The starting design is an 81-residue helical minibinder that lies against the archaeal sulfur reduction protein DsrE.

Target: MKGKEEYIAVVAKDVESQFEALRVALGAVLEEHKSDLYILNHELDFDYMKKICDDCPEEFEDNLEFLTDMRGHLYSNVKENEKYNFTTLSMDEIMKKLKEYNVVIPY

Starting design: MSEEEEAKELKKKVFDAARELASEEERKKIDRAEKKVDKQIEKNPSKAIRFLRNLSKGPELLINMVTAPEKAPKSLRRKLQ

Binder helices 2 and 3 cover the target's Leu30, Phe66 and Met70 and face an acidic stretch from Glu58 to Asp69. Helix 4 runs across target Arg23 to Leu30 and reaches a strand at Ile105. No binding measurements enter this account; every structure and effect is computed. Each variant carries swaps in the binder and is compared with the template, the best design up to that point.

A33L enlarges an alanine that rests against target Leu30. By the model's reckoning, this variant is a far weaker binder than the template. No reliable pose emerges, which suggests that the spot has little room for a larger side chain.

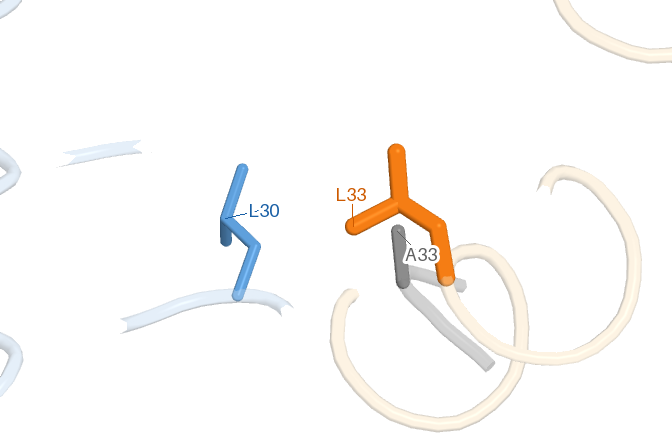
A33L beside target Leu30, with the old side chain gray, the new one orange and target residues blue. Each close-up shows one of several predicted models, with close polar atoms joined by dashes; the text counts only contacts that most of the models share.

K57Y/L80Y/Q81W replaces a lysine hydrogen-bonded to target Pro57's backbone, a leucine against target Lys99 and a terminal glutamine with no steady partner. Predicted affinity falls sharply. The variant has no dependable pose, so no single aromatic can be blamed.

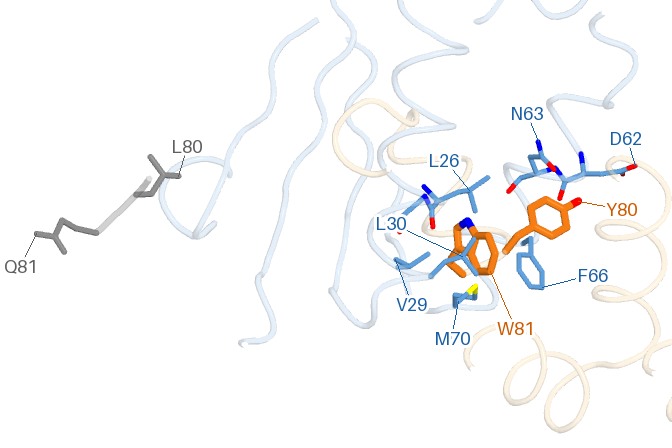
L80Y and Q81W overlaid on the template's pose, near target residues including Leu26, Leu30 and Phe66.

N54D charges an asparagine that hydrogen-bonds to target Asn63 and the backbone of target Glu59. The variant is expected to lose affinity. The pose shifts, and Asp54 pairs with target Arg23 but lies close to Glu59. Repulsion and the loss of the amide's hydrogen bonds probably outweigh the new salt bridge.

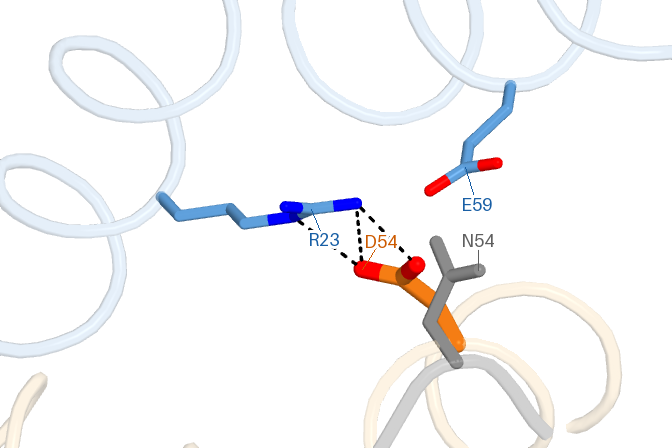
N54D with target Arg23 and Glu59, the template overlaid on the new pose.

R50S/F51M/M65F alters an arginine bridging target Asp62 and Glu65, a phenylalanine on target Phe66, and a methionine on target Leu26 and Leu30. The model makes this a much weaker binder, with no trustworthy pose. Lost charge pairing or disturbed nonpolar packing could be responsible.

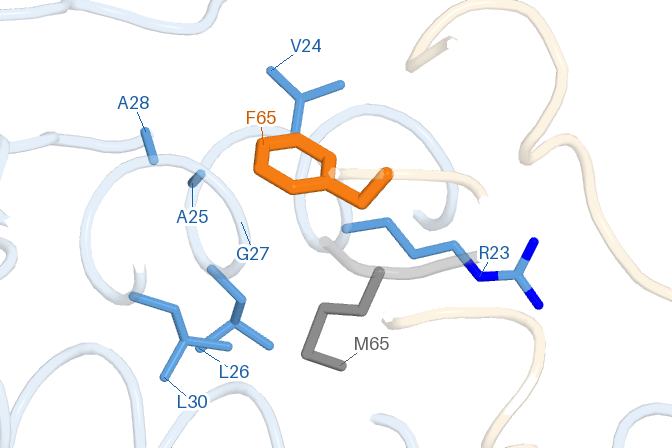
M65F overlaid on the template's pose, with target Arg23 to Ala28 and Leu30.

R50K changes only that arginine facing target Asp62 and Glu65. Computed affinity rises, and the variant becomes the template. Lys50 keeps the salt bridge to Glu65 and packs against Asp62. The slimmer cation may fit better, though the contacts do not clearly explain the gain.

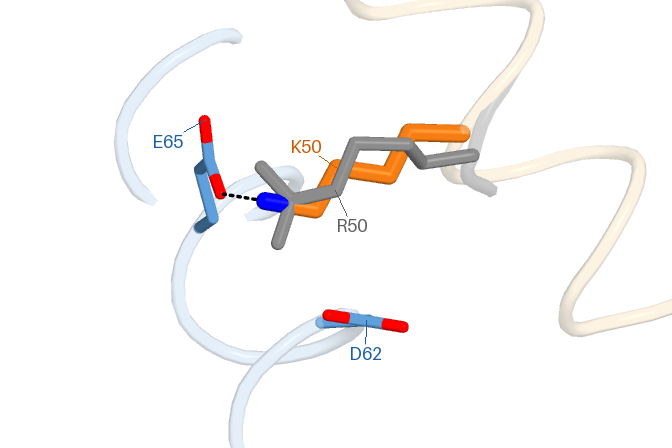
R50K with target Asp62 and Glu65.

R32Y/A33V/M65E replaces an arginine paired with target Glu31, along with the alanine and methionine that touch target Leu30. The variant is predicted to lose much of its affinity. It finds no reliable pose; a lost salt bridge, crowding at position 33 and an acid on a nonpolar patch are all plausible causes.

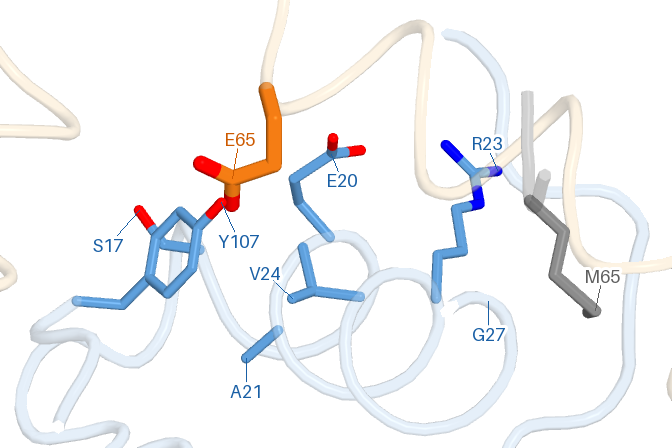
M65E overlaid on the template's pose, near target residues including Glu20, Arg23 and Val24.

Q40N/F51W/N54K shortens a glutamine touching target Phe66, Asp69 and Met70, enlarges the ring on Phe66, and replaces the asparagine bonded to target Glu59 and Asn63. As modelled, this binder is far weaker than the template. Asn40 reaches only Met70, Trp51 stays on Phe66, and Lys54 pairs with target Asp62. The missing hydrogen bonds at positions 40 and 54 may account for the drop.

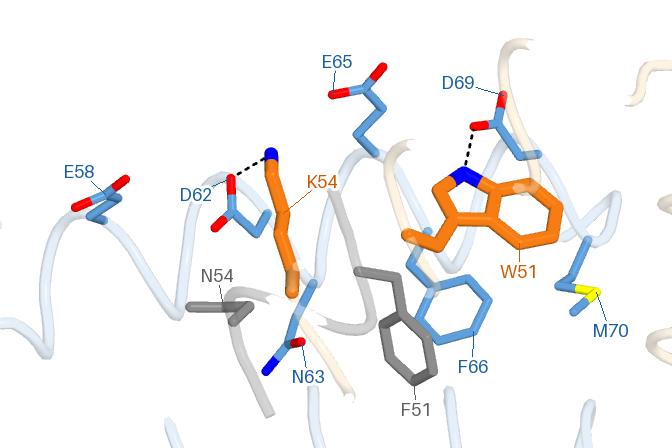
N54K and F51W among target residues including Asp62, Asn63 and Phe66.

N44M/E60D/A72G changes an asparagine grazing target Asp69, a glutamate near target Asp55, and an alanine on target Val24 and Ile105. Predicted affinity drops steeply. The pose moves, Met44 meets Asp69, Asp60 has no steady partner, and Gly72 only brushes target Tyr107. Glycine may cost both packing and helix stability.

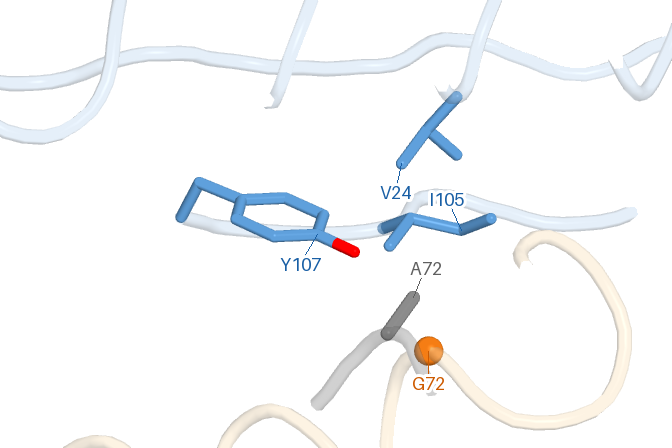
A72G with target Val24, Ile105 and Tyr107.

S46E replaces a serine with no lasting target contact. The variant is expected to keep about the same affinity, and the template stays. Glu46 has no steady partner either, which probably explains the tolerance, although the binder's C-terminal end picks up contacts.

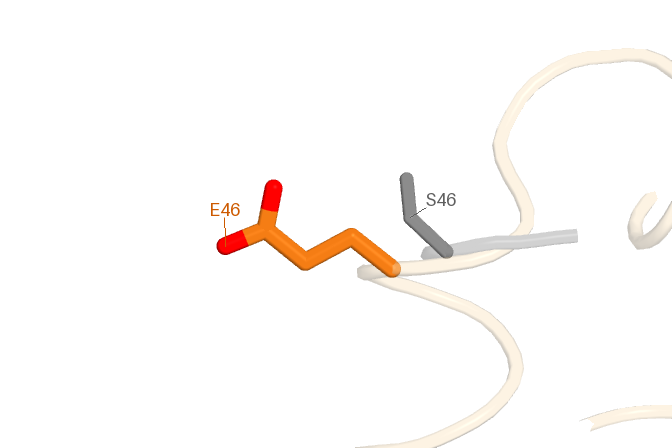
S46E, with no target residue near enough to draw.

K57R/L76V/R78Y alters a lysine now paired with target Glu59, a leucine on target Pro106 and an arginine skimming target Asn102. The model rates this a far weaker binder. Arg57 keeps the salt bridge, but Val76 scarcely reaches target Val104, Tyr78 has no steady contact, and the pose shifts. A looser hold on the target's strand may contribute.

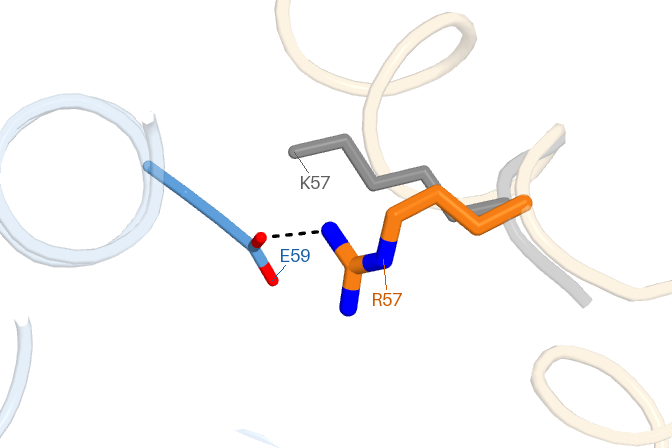
K57R with target Glu59, the template overlaid on the new pose.

K36V/Q40R/P73Y replaces a lysine on target Leu30 and Met70, the glutamine bonded to target Asp69, and a proline on target Tyr107. Computed affinity goes up, and all three swaps enter the template. Val36 packs against target Leu30 and Glu32, Arg40 forms a salt bridge with Asp69 while covering Phe66 and Met70, and Tyr73 lies on target Val103 and Ile105. Charge pairing and nonpolar packing could both help, but their shares are unknown.

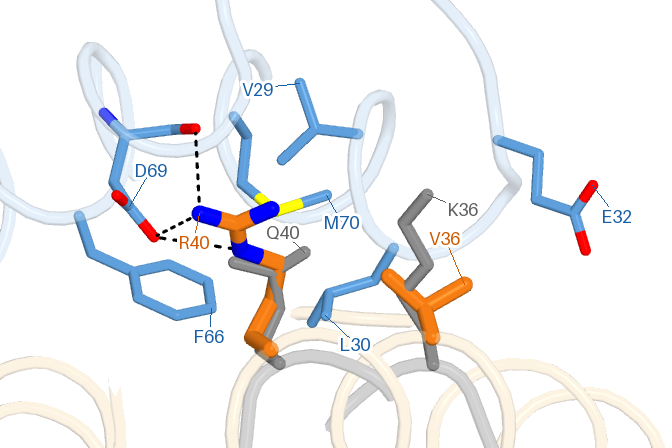
Q40R and K36V with target residues including Leu30, Glu32, Asp69 and Met70.

R40Y/K57A/A72V removes the cations paired with target Asp69, Asp55 and Glu59, and enlarges the alanine on target Val24 and Ile105. The variant is predicted to lose affinity. Tyr40 keeps the packing and hydrogen-bonds to Asp69, Ala57 loses touch, and Val72 retains only Ile105. The forfeited salt bridges are a likely cause.

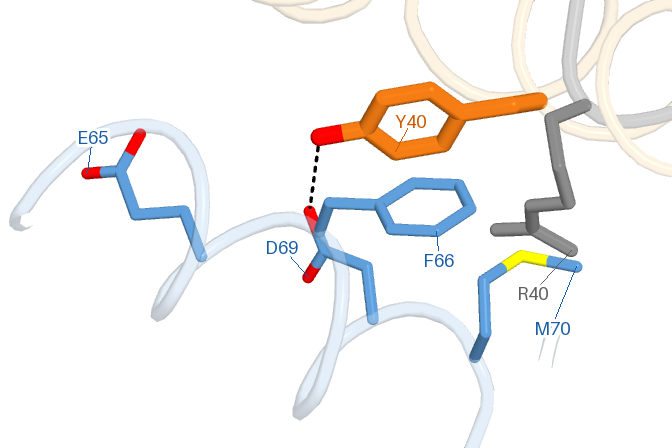
R40Y with target Glu65, Phe66, Asp69 and Met70.

A33F/V36H/M65E changes three residues that all touch target Leu30. By the model's reckoning, the result binds far more weakly. In a shifted pose, Phe33 and His36 both reach target Phe66, while Glu65 trades its packing for a place near target Glu59. Bulk at position 33 and an acid at 65 again look unsuitable, though neither is isolated here.

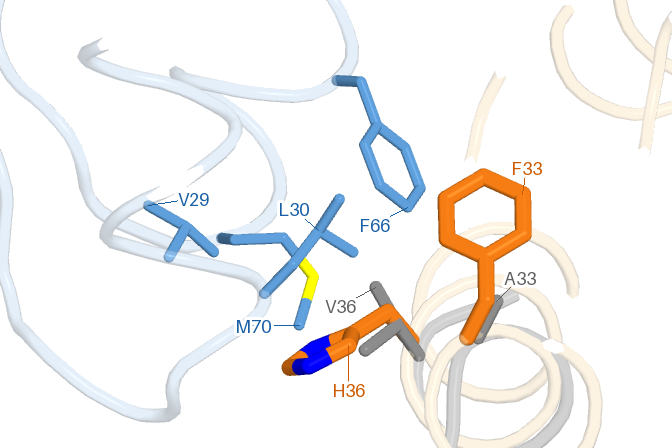
V36H and A33F with target Val29, Leu30, Phe66 and Met70, the template overlaid on the new pose.

M65I/R77G/L80F replaces the methionine on target Arg23, Leu26 and Leu30, plus two loop residues that by now lack steady contacts. Predicted affinity rises, and the swaps are carried forward. Ile65 stays on Arg23 and Leu26, Gly77 makes no steady contact, and Phe80 settles against target Glu31 and His33. Binder Tyr73 also gains a hydrogen bond to target Glu6 and packing on Ile8, so a better seated C-terminal end may explain the gain.

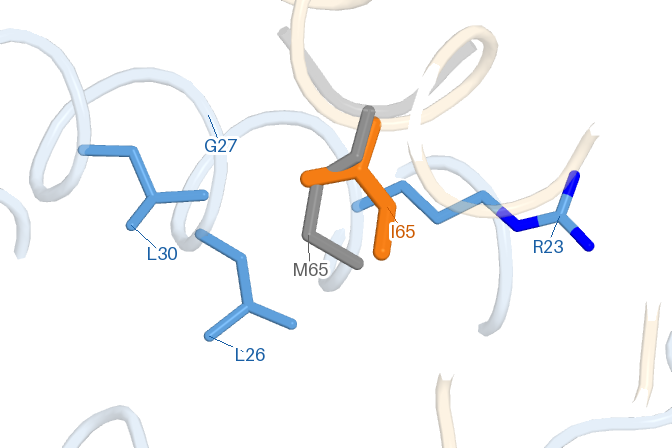
M65I with target Arg23, Leu26, Gly27 and Leu30.

V36K/N54K/K57W changes the valine on target Leu30, Glu32 and Met70, the asparagine bonded to target Glu59 and Asn63, and the lysine paired with Glu59. The variant is expected to lose affinity. Lys36 pairs with Glu32, Lys54 pairs with target Glu58 and Asp62, and Trp57 rests on target Asp55. The new salt bridges apparently do not repay the bonds lost at Glu59 and Asn63.

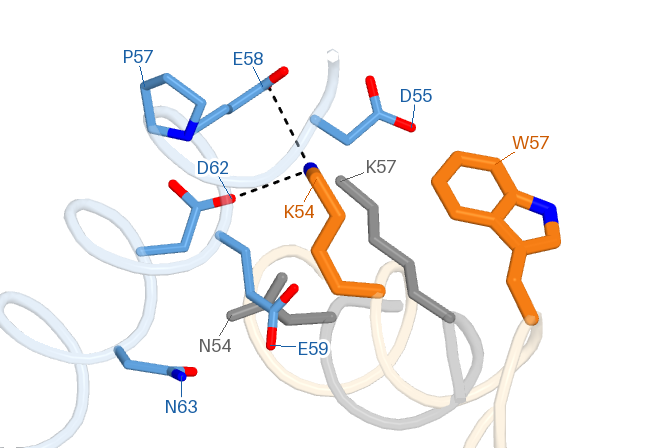
N54K and K57W with target Asp55, Pro57, Glu58, Glu59, Asp62 and Asn63.

F51L replaces the ring on target Phe66 with an aliphatic side chain. As modelled, it binds about as well as the template, which is retained. Leu51 still packs on Phe66, suggesting that this contact needs no aromatic ring.

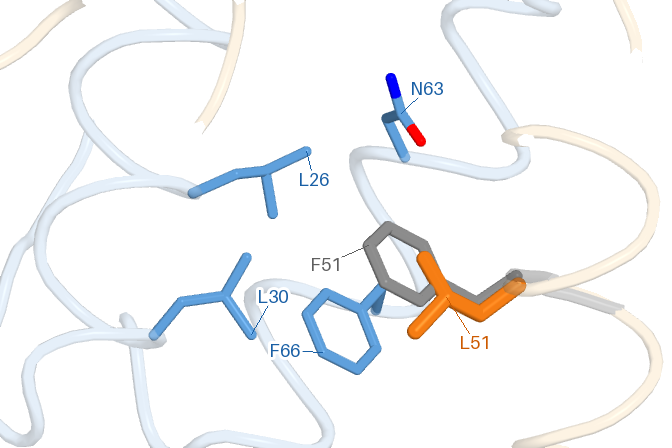
F51L with target Leu26, Leu30, Asn63 and Phe66.

The best design overall carries K36V/Q40R/R50K/M65I/P73Y/R77G/L80F. It has a confidently modelled interface and is predicted to bind far better than the start.

Final design: MSEEEEAKELKKKVFDAARELASEEERKKIDRAEKVVDKRIEKNPSKAIKFLRNLSKGPELLINIVTAPEKAYKSLGRKFQ

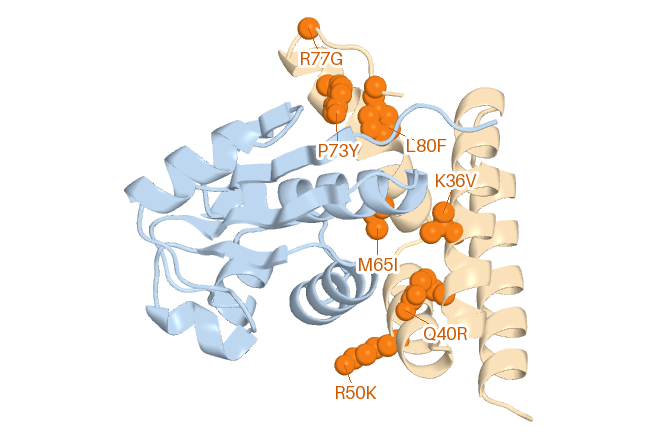
The final complex, with the target pale blue, the binder pale orange and side chains that differ from the start as orange spheres.

Against DsrE, the predictions favor close nonpolar packing bordered by well placed cations. The target's Leu30, Phe66 and Met70 patch suits a small alanine at binder position 33, valine at 36, and phenylalanine or leucine at 51. Its acidic residues suit arginine at 32 and 40, lysine at 50 and 57, and a neutral, hydrogen-bonding asparagine at 54. Along helix 4 and the tail, the favored set is isoleucine at 65, alanine at 72, tyrosine at 73, leucine at 76 and phenylalanine at 80, covering target Leu26, Val24, the strand around Ile105, and His33.

The clearest things to avoid, from single swaps, are bulk at 33 and an acid at 54. Combined swaps also argue, less firmly, against lysine at 54, an acid at 65, glycine at 72, and giving up the cations at 40, 50 and 57.